Client: The target is a winged helix-turn-helix domain-containing protein from Bacillales. The site is a mostly helical surface with adjoining loops, and the binder is a nanobody.

Target sequence: MACMTDTGHLSESAKKLLKSIEKDNLTAQEISKKVGLPLFKVRSSLREMEELDLVVKDGDKFKMAPRAKEYFG

Starting nanobody: EVQLQASGGGFVQPGGSLRLSCAASGATSGIYAMGWFRQAPGKEREFVSAIMWSTGDTHYYADSVKGRFTISRDNSKNTVYLQMNSLRAEDTATYYCAWEQESSSGELYEYWGQGTQVTVSS

Predicted starting complex, target first:
């Protein structure tokens, strides 16, 4: 998983992405521009995070899932 | 309007090296990023590496390739390269390059090239 380290912690880019949607629901386009990551990388990361229940997709927008806050300690 | 030509794939033994290249042509203004993905049979396409054009050459690597693969670019040729060292059987996949272009309205558009096959086997 590119969004997780070998020790089960979020990567720095994954933390940055999740932080961008902490208070707002954003599209992948909006996340890419806000965080300064390539859109194709953002889309790949969101797919992985959805599989891990870290984000929830609502239409074209993504929001932080409650479980994701456990990784911001 | 952007055409991507990926090349450099082939058959190599474990521990070997290959260099992929991806040349962009056509309406290439407004580049935001270029990158590499790979897809093995029966698996989802996965991110390999990327380089940002708009933010001073920031590079990204998937953890599985970090330290073994190096992305670079040649601005004079609208070309990115992926140097793949210490290749392993699990690196076997079709490798795709991607181009992201920023429109005047700030929207990002993705273009994908044809894949090039990399096979790592003894």
């Amino acid at each position: 998983m590119a969004c997780m380290t070998d020790t089960g912690h979020l990567s720095e880019s994954a933390k940055k992405l999740l932080k961008s949607i902490e208070k707002d629901n954003l599209t992948a386009q909006e996340i890419s521009k806000k965080v300064g990551l390539p859109l194709f990388k953002v889309r790949s990361s969101l797919r992985e995070m959805e599989e891990l229940d870290l984000v929830v997709k609502d239409g074209d927008k993504f929001k932080m899932a409650p479980r994701a806050k456990e990784y911001f300690g | 309007e952007v055409q991507l030509q990926a090349s450099g794939g082939g058959f190599v033994q474990p521990g070997g090296s290959l260099r992929l290249s991806c040349a962009a042509s056509g309406a290439t203004s407004g580049i935001y990023a270029m990158g590499w993905f790979r897809q093995a049979p029966g698996k989802e396409r996965e991110f390999v590496s990327a380089i940002m054009w708009s933010t001073g050459d920031t590079h990204y690597y998937a953890d599985s390739v970090k330290g073994r693969f190096t992305i670079s670019r040649d601005n004079s040729k609208n070309t990115v390269y992926l140097q793949m060292n210490s290749l392993r059987a699990e690196d076997t996949a079709t490798y795709y390059c991607a181009w992201e272009q920023e429109s005047s309205s700030g929207e990002l558009y993705e273009y994908w090239g044809q894949g090039t096959q990399v096979t790592v086997s003894s």

How do the two meet?

Consultant: All the structures and binding outcomes here come from computation, and none from measurement. Numbering runs sequentially along each chain, with no antibody scheme.

The site centres on target Pro38, Leu39 and Phe40, where a loop enters a helix. Binder Phe37, Ala50, Ala98 and Trp112 surround target Phe40, while binder Ala33 and Met52 rest against target Pro38. In the binder's CDR3 loop, Glu100 hydrogen-bonds to the backbone of target Leu39 and Phe40, and Glu110 forms a salt bridge with target Arg43. Each candidate is compared with the template, meaning the best design so far.

Client: What does L108K do in CDR3?

Consultant: It is predicted to strengthen binding. Binder Leu108 lies against target Gln29, Lys33 and Leu39. Lysine keeps the backbone hydrogen bond to target Gln29 and the packing on target Leu39, and adds a hydrogen bond to target Ser32. Binder Tyr32 also gains contact with target Pro38. These gains apparently outweigh the losses, which include the bonds from binder Glu102 and Gly106 to target Lys33. This candidate becomes the template.

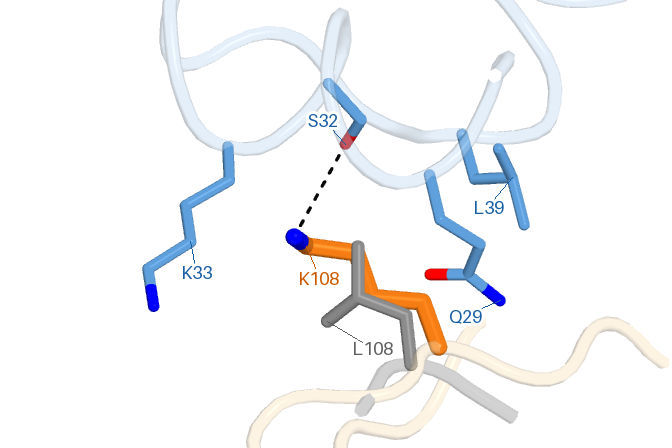
L108K is shown with target Gln29, Ser32, Lys33 and Leu39, with the old side chain gray, the new one orange and the target's residues blue. The close-ups each come from a single predicted structure, whose polar contacts are dashed; only those that persist from model to model count as bonds in the text.

Client: And E100D with E107H, in the same loop?

Consultant: The modelled interface deteriorates. Binder Asp100 still hydrogen-bonds to the backbone of target Leu39, but no longer to that of Phe40. Binder His107 settles against target Gln29, which the glutamate only grazed. This pair alone cannot show which change is responsible, and neither is kept.

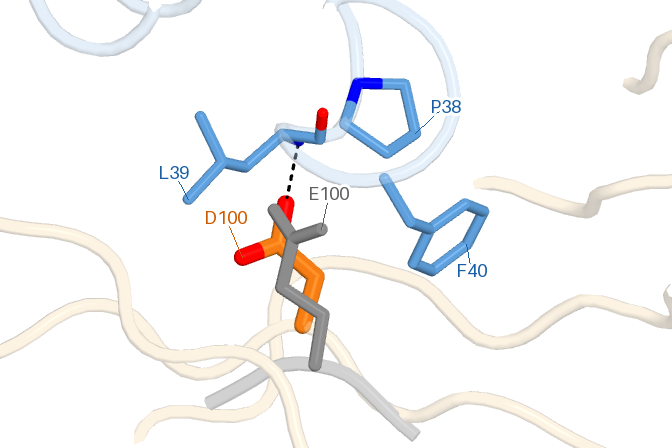
E100D is shown beside target Pro38, Leu39 and Phe40.

Client: What about E100D alone?

Consultant: That candidate is expected to be a much weaker binder. Packing on target Pro38, Leu39 and Phe40 survives, but the backbone bond to Phe40 again disappears, and binder Tyr60 leaves target Pro38. Exposed backbone NH groups at the start of a helix suit a carboxylate. Aspartate is one carbon shorter than glutamate and, in this template, seems unable to reach both.

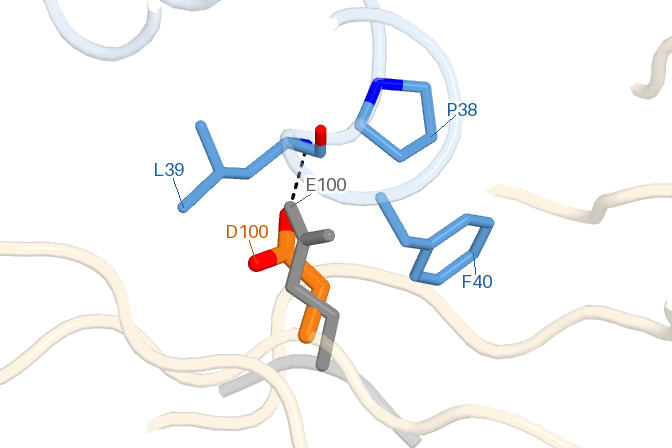
The single change E100D appears with target Pro38, Leu39 and Phe40.

Client: How does G35S fare in CDR1?

Consultant: It is predicted to weaken binding greatly. Binder Gly35 sits at the very edge of target Phe40, and with serine there the nanobody has no reliable placement on the target. Even a small side chain may crowd the space around the ring, though that is an inference.

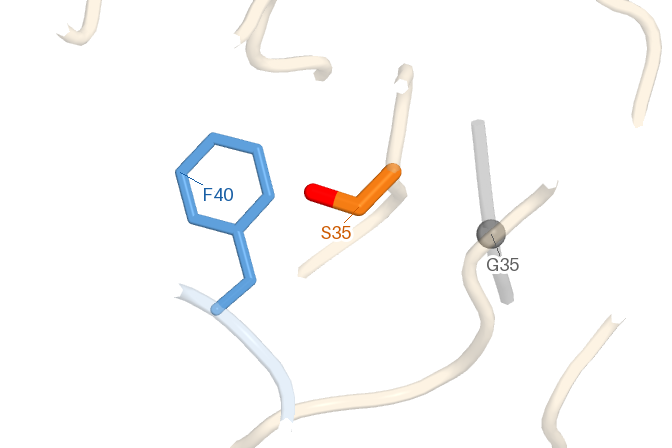
G35S is shown near target Phe40.

Client: Suppose A33V, M52S and E107W come together, one in each CDR.

Consultant: The modelled interface deteriorates sharply. In the template, binder Ala33 and Met52 both touch target Pro38, and binder Glu107 brushes target Gln29. The candidate yields no trustworthy complex. Adding a branch at one proline contact while shortening another could spoil the fit, but the tryptophan may contribute too.

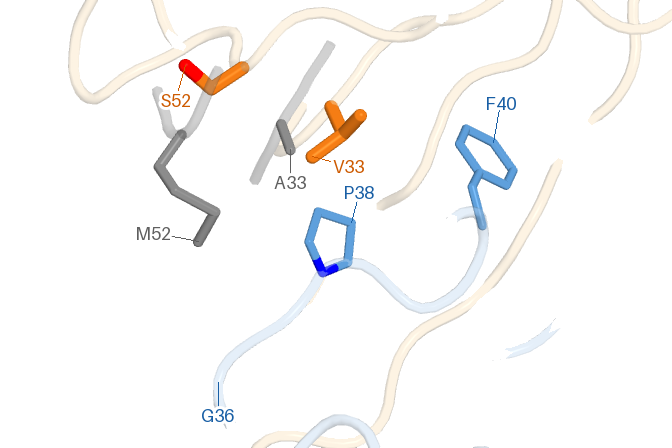
A33V and M52S are shown with target Gly36, Pro38 and Phe40.

Client: What happens with Y32I, A33R and E110R?

Consultant: A far weaker binder is expected. The changes replace binder Tyr32 and Ala33, both against target Pro38, and reverse the charge facing target Arg43. The new contacts cannot be read with confidence. Bulk beside the proline and repulsion from the target's arginine are both plausible causes.

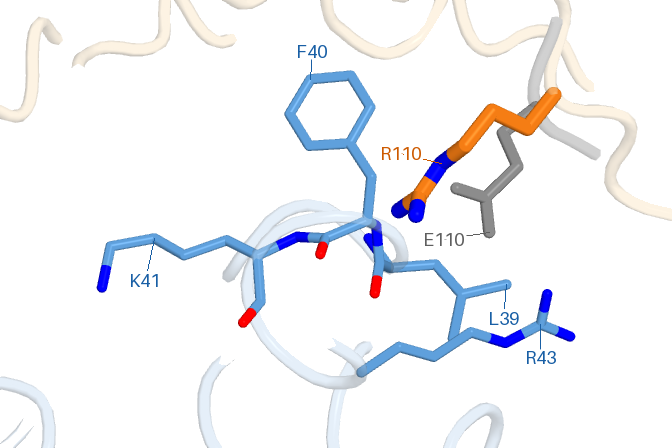
E110R, laid onto the earlier design's pose, is shown with target Leu39, Phe40, Lys41 and Arg43.

Client: And A33G with G35N?

Consultant: Together they are predicted to weaken binding severely, leaving no dependable docking arrangement. Binder position 33 loses the methyl group that meets target Pro38, and position 35 gains a polar side chain near target Phe40. That agrees with G35S, although this pair does not separate the two effects.

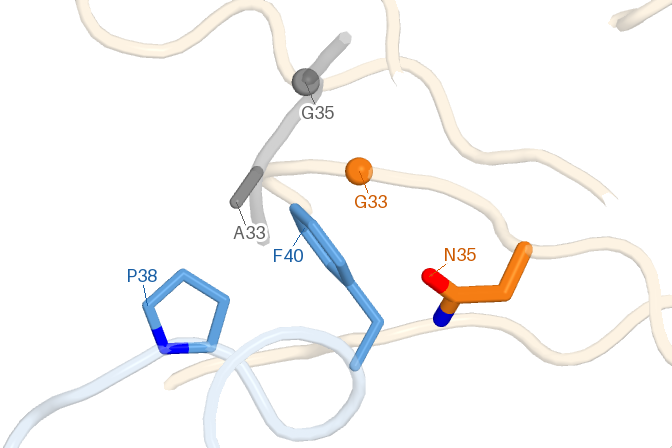
A33G and G35N appear beside target Pro38 and Phe40.

Client: What does E107H do by itself?

Consultant: Predicted binding is essentially unchanged. Binder His107 packs against target Gln29 and hydrogen-bonds to it, where glutamate hardly made contact, while binder Tyr60 loses its contact with target Pro38. The added bond brings no net benefit, so the template still carries only L108K.

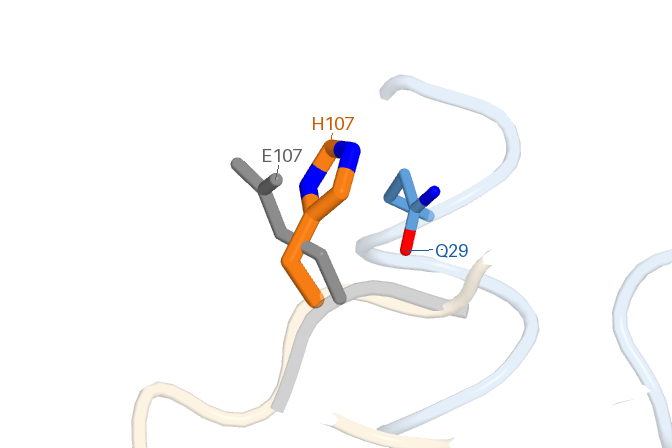
E107H is shown next to target Gln29.

Client: How about Y32M, E107D and E110L?

Consultant: This candidate is expected to be a much weaker binder. It gives up the aromatic ring on target Pro38, shortens the acid near target Gln29, and puts a hydrophobic residue where binder Glu110 met target Phe40 and Arg43. With no credible bound structure, the cause cannot be narrowed to one change.

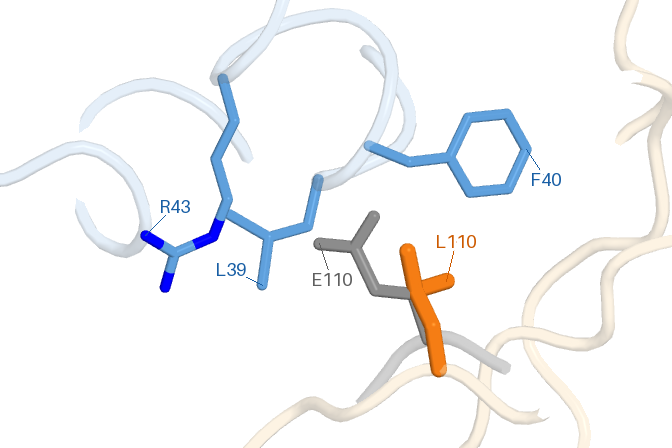
E110L is shown with target Leu39, Phe40 and Arg43.

Client: What comes of D57G in CDR2, with W99V and E100D in CDR3?

Consultant: The modelled interface improves. Binder Asp100 now hydrogen-bonds to the backbone of both target Leu39 and Phe40, as glutamate did. Binder position 57 has no consistent target contact before or after, and position 99 only skims target Phe40 with either residue.

Since E100D alone is strongly unfavorable, one or both of its companions must matter. Perhaps replacing the bulky neighbouring tryptophan lets the loop bring the shorter acid into position. All three changes enter the template.

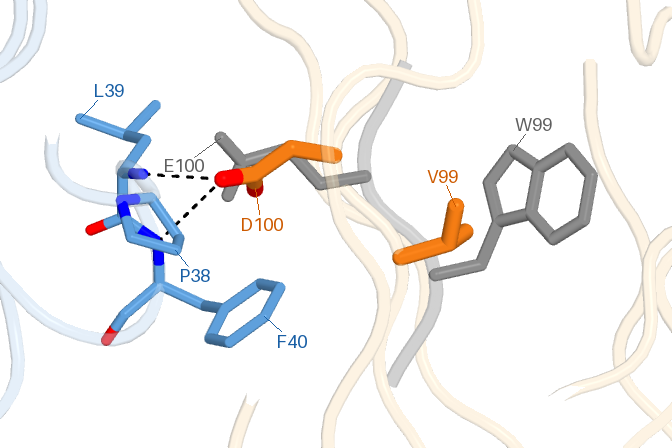
E100D and W99V are shown with target Pro38, Leu39 and Phe40.

Client: What is the effect of S54E in CDR2?

Consultant: It is predicted to weaken binding. Neither serine nor glutamate holds a lasting contact with the target here. Binder Tyr32 comes away from target Pro38, which suggests an indirect effect, but the local contacts do not explain the result.

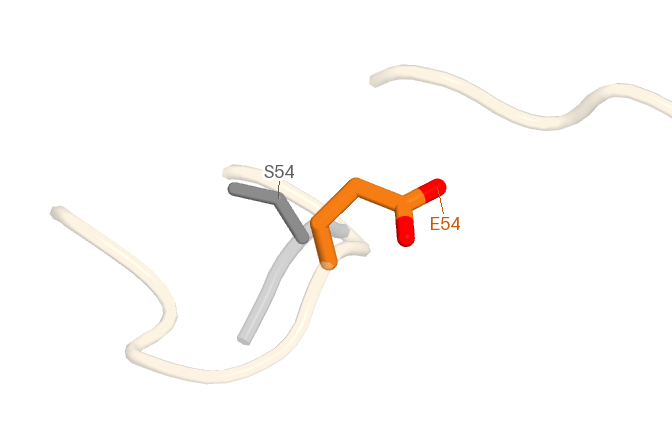
S54E is shown with no target residue close enough to be drawn.

Client: And E107H on the present template?

Consultant: Here it is expected to give a weaker binder. Binder Glu107 already hydrogen-bonds to target Gln29 in this template, so histidine adds only packing. Meanwhile binder Tyr32 loses target Pro38, and binder Tyr60 loses target Lys41. Those losses may be why a previously neutral change now carries a cost.

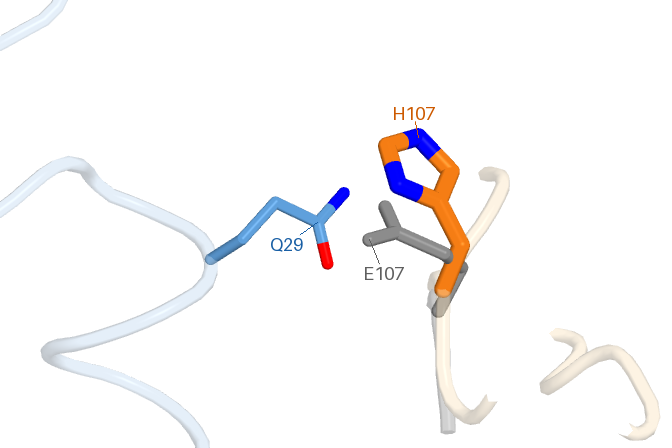
E107H appears alongside target Gln29.

Client: What about A50T with E110D?

Consultant: The modelled interface deteriorates markedly. Binder Thr50 touches target Pro38 as well as Phe40, which the alanine already met. Binder Asp110 stays against target Phe40 but loses the packing and salt bridge with target Arg43. The branched threonine might crowd the central ring, or the shorter acid might sit poorly beside it. Neither change is isolated.

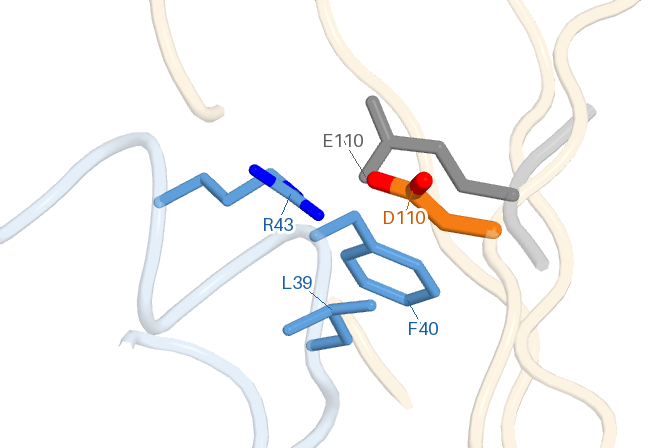
E110D is shown with target Leu39, Phe40 and Arg43.

Client: How does A98F turn out, at the base of CDR3?

Consultant: It is predicted to weaken binding substantially. Binder Phe98 contacts target Phe40 as alanine did, but the nanobody shifts. Binder Phe47 and Met52 move onto that ring, while binder Ala33, Phe37 and Phe47 lose target Pro38, Ser44 and Lys41, respectively. The small alanine probably leaves room that the target's ring needs.

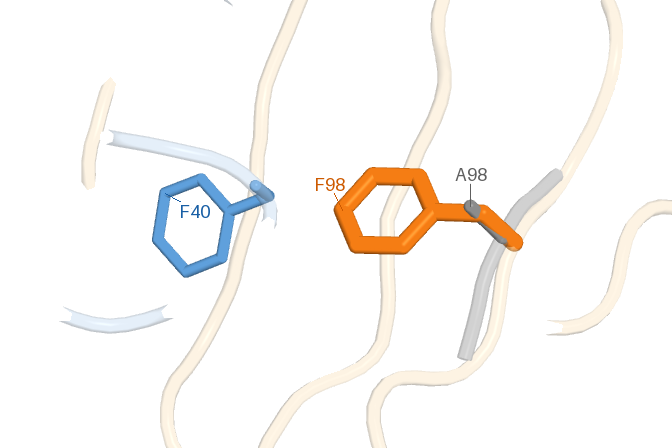
A98F is shown with target Phe40, with the old binder laid onto the new pose.

Client: What do Y109T and E110T do together?

Consultant: That candidate is expected to be a stronger binder. Binder position 109 makes no regular target contact as either residue. Binder Thr110 keeps the packing on target Phe40 and gives up target Arg43, so the salt bridge is evidently dispensable here. No new contact explains the gain. Threonine favors extended backbone shapes and might steady this end of CDR3. Both changes join the template.

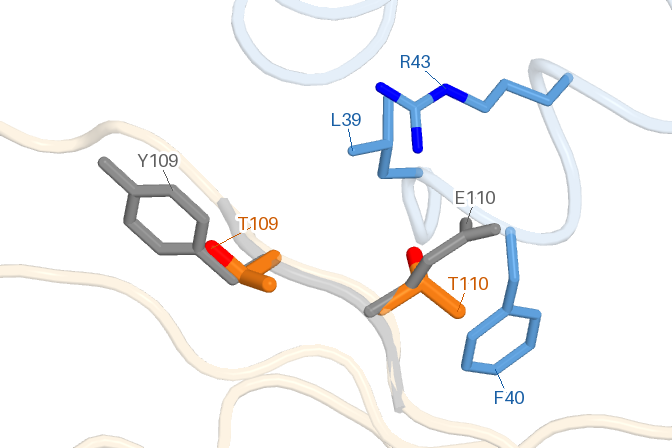
E110T and Y109T are shown with target Leu39, Phe40 and Arg43.

Client: And M34V in CDR1?

Consultant: The modelled interface deteriorates badly. Both residues have only marginal contact with target Phe40, but binder Tyr32 trades its packing on target Pro38 for a hydrogen bond to the backbone of target Leu39. This methionine usually points into a nanobody's core, so valine may alter how the loop is supported.

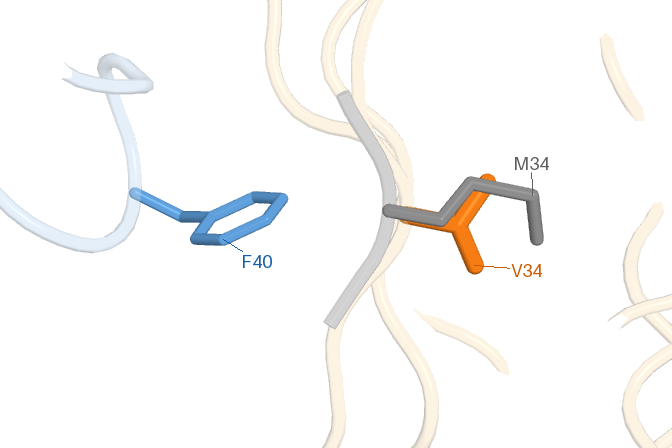
M34V is shown near target Phe40.

Client: What about D100H?

Consultant: A much weaker binder is expected. Binder Asp100 fits against target Pro38, Leu39 and Phe40 and bonds to the backbone of the latter two, whereas histidine gives no convincing complex. A larger, mostly neutral ring is probably a poor substitute for a carboxylate at the start of this helix.

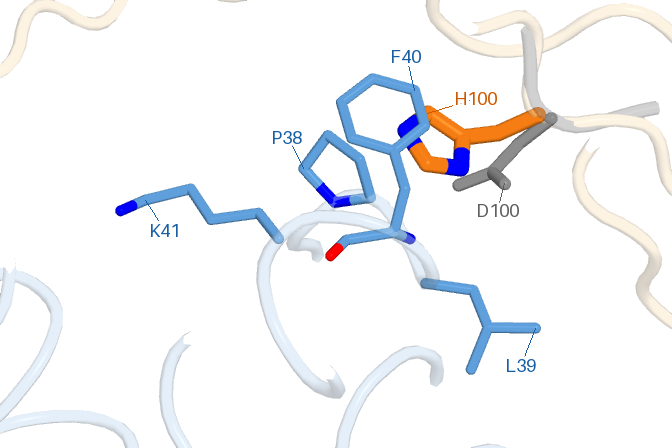
D100H, laid onto the earlier design's pose, is shown with target Pro38, Leu39, Phe40 and Lys41.

Client: And A98R, V99T and D100L together?

Consultant: They are predicted to weaken binding drastically, and the nanobody's position becomes uncertain. Binder Arg98 brings bulk and charge where alanine met target Phe40, and the side chain of binder Leu100 cannot accept the aspartate's hydrogen bonds. Either could account for the result, and the more peripheral V99T cannot be judged separately.

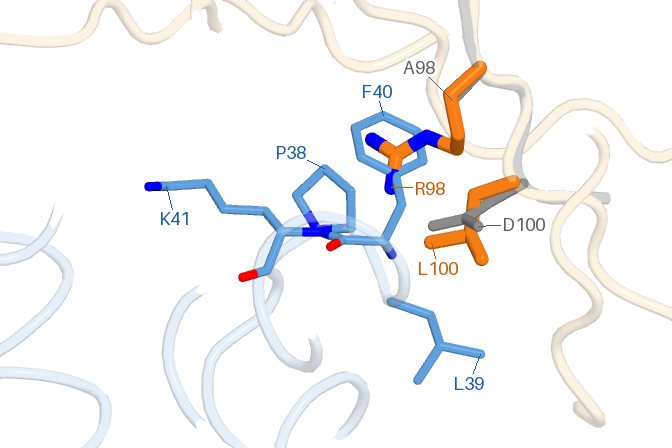
D100L and A98R, laid onto the earlier design's pose, are shown with target Pro38, Leu39, Phe40 and Lys41.

Client: Which design is best overall?

Consultant: It is the template carrying D57G, W99V, E100D, L108K, Y109T and E110T. It is expected to be a much stronger binder than the starting nanobody, and its interface is modelled with confidence.

Final sequence: EVQLQASGGGFVQPGGSLRLSCAASGATSGIYAMGWFRQAPGKEREFVSAIMWSTGGTHYYADSVKGRFTISRDNSKNTVYLQMNSLRAEDTATYYCAVDQESSSGEKTTYWGQGTQVTVSS

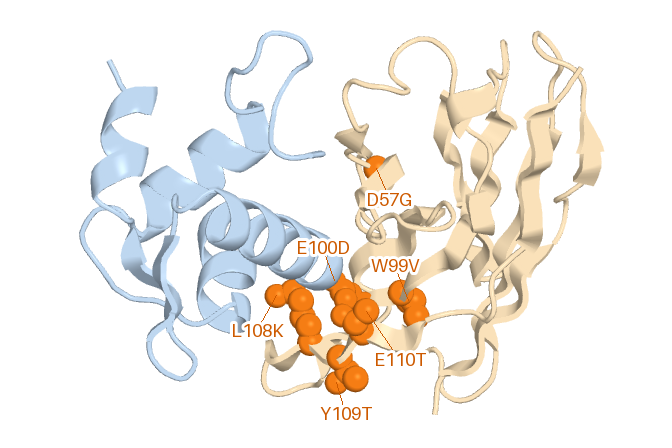
The whole final complex is shown with the target pale blue, the binder pale orange and the side chains that differ from the start as orange spheres.

Client: So what does this target want from a binder?

Consultant: The predictions favor a close fit around target Pro38 and Phe40. Small binder residues, Ala33, Gly35, Ala50 and Ala98, appear to leave the necessary room, with binder Tyr32 and Met52 against the proline and binder Phe37 and Thr110 against the phenylalanine.

They also favor a carboxylate at binder position 100 that reaches the backbone of both target Leu39 and Phe40. Glutamate does so in the starting loop, and aspartate does so when accompanied by D57G and W99V. At the rim, they favor binder Lys108 bonding to target Ser32, with aromatic binder Phe47 and Tyr60 lying along target Lys41. The salt bridge to target Arg43 can go when binder positions 109 and 110 are both threonine.

The predictions argue against a side chain at binder position 35, bulk at 98 and histidine at 100, and they show no benefit from histidine at 107. They also favor keeping binder Met34 and Ser54, where changes weaken modelled binding despite little or no direct contact with the target.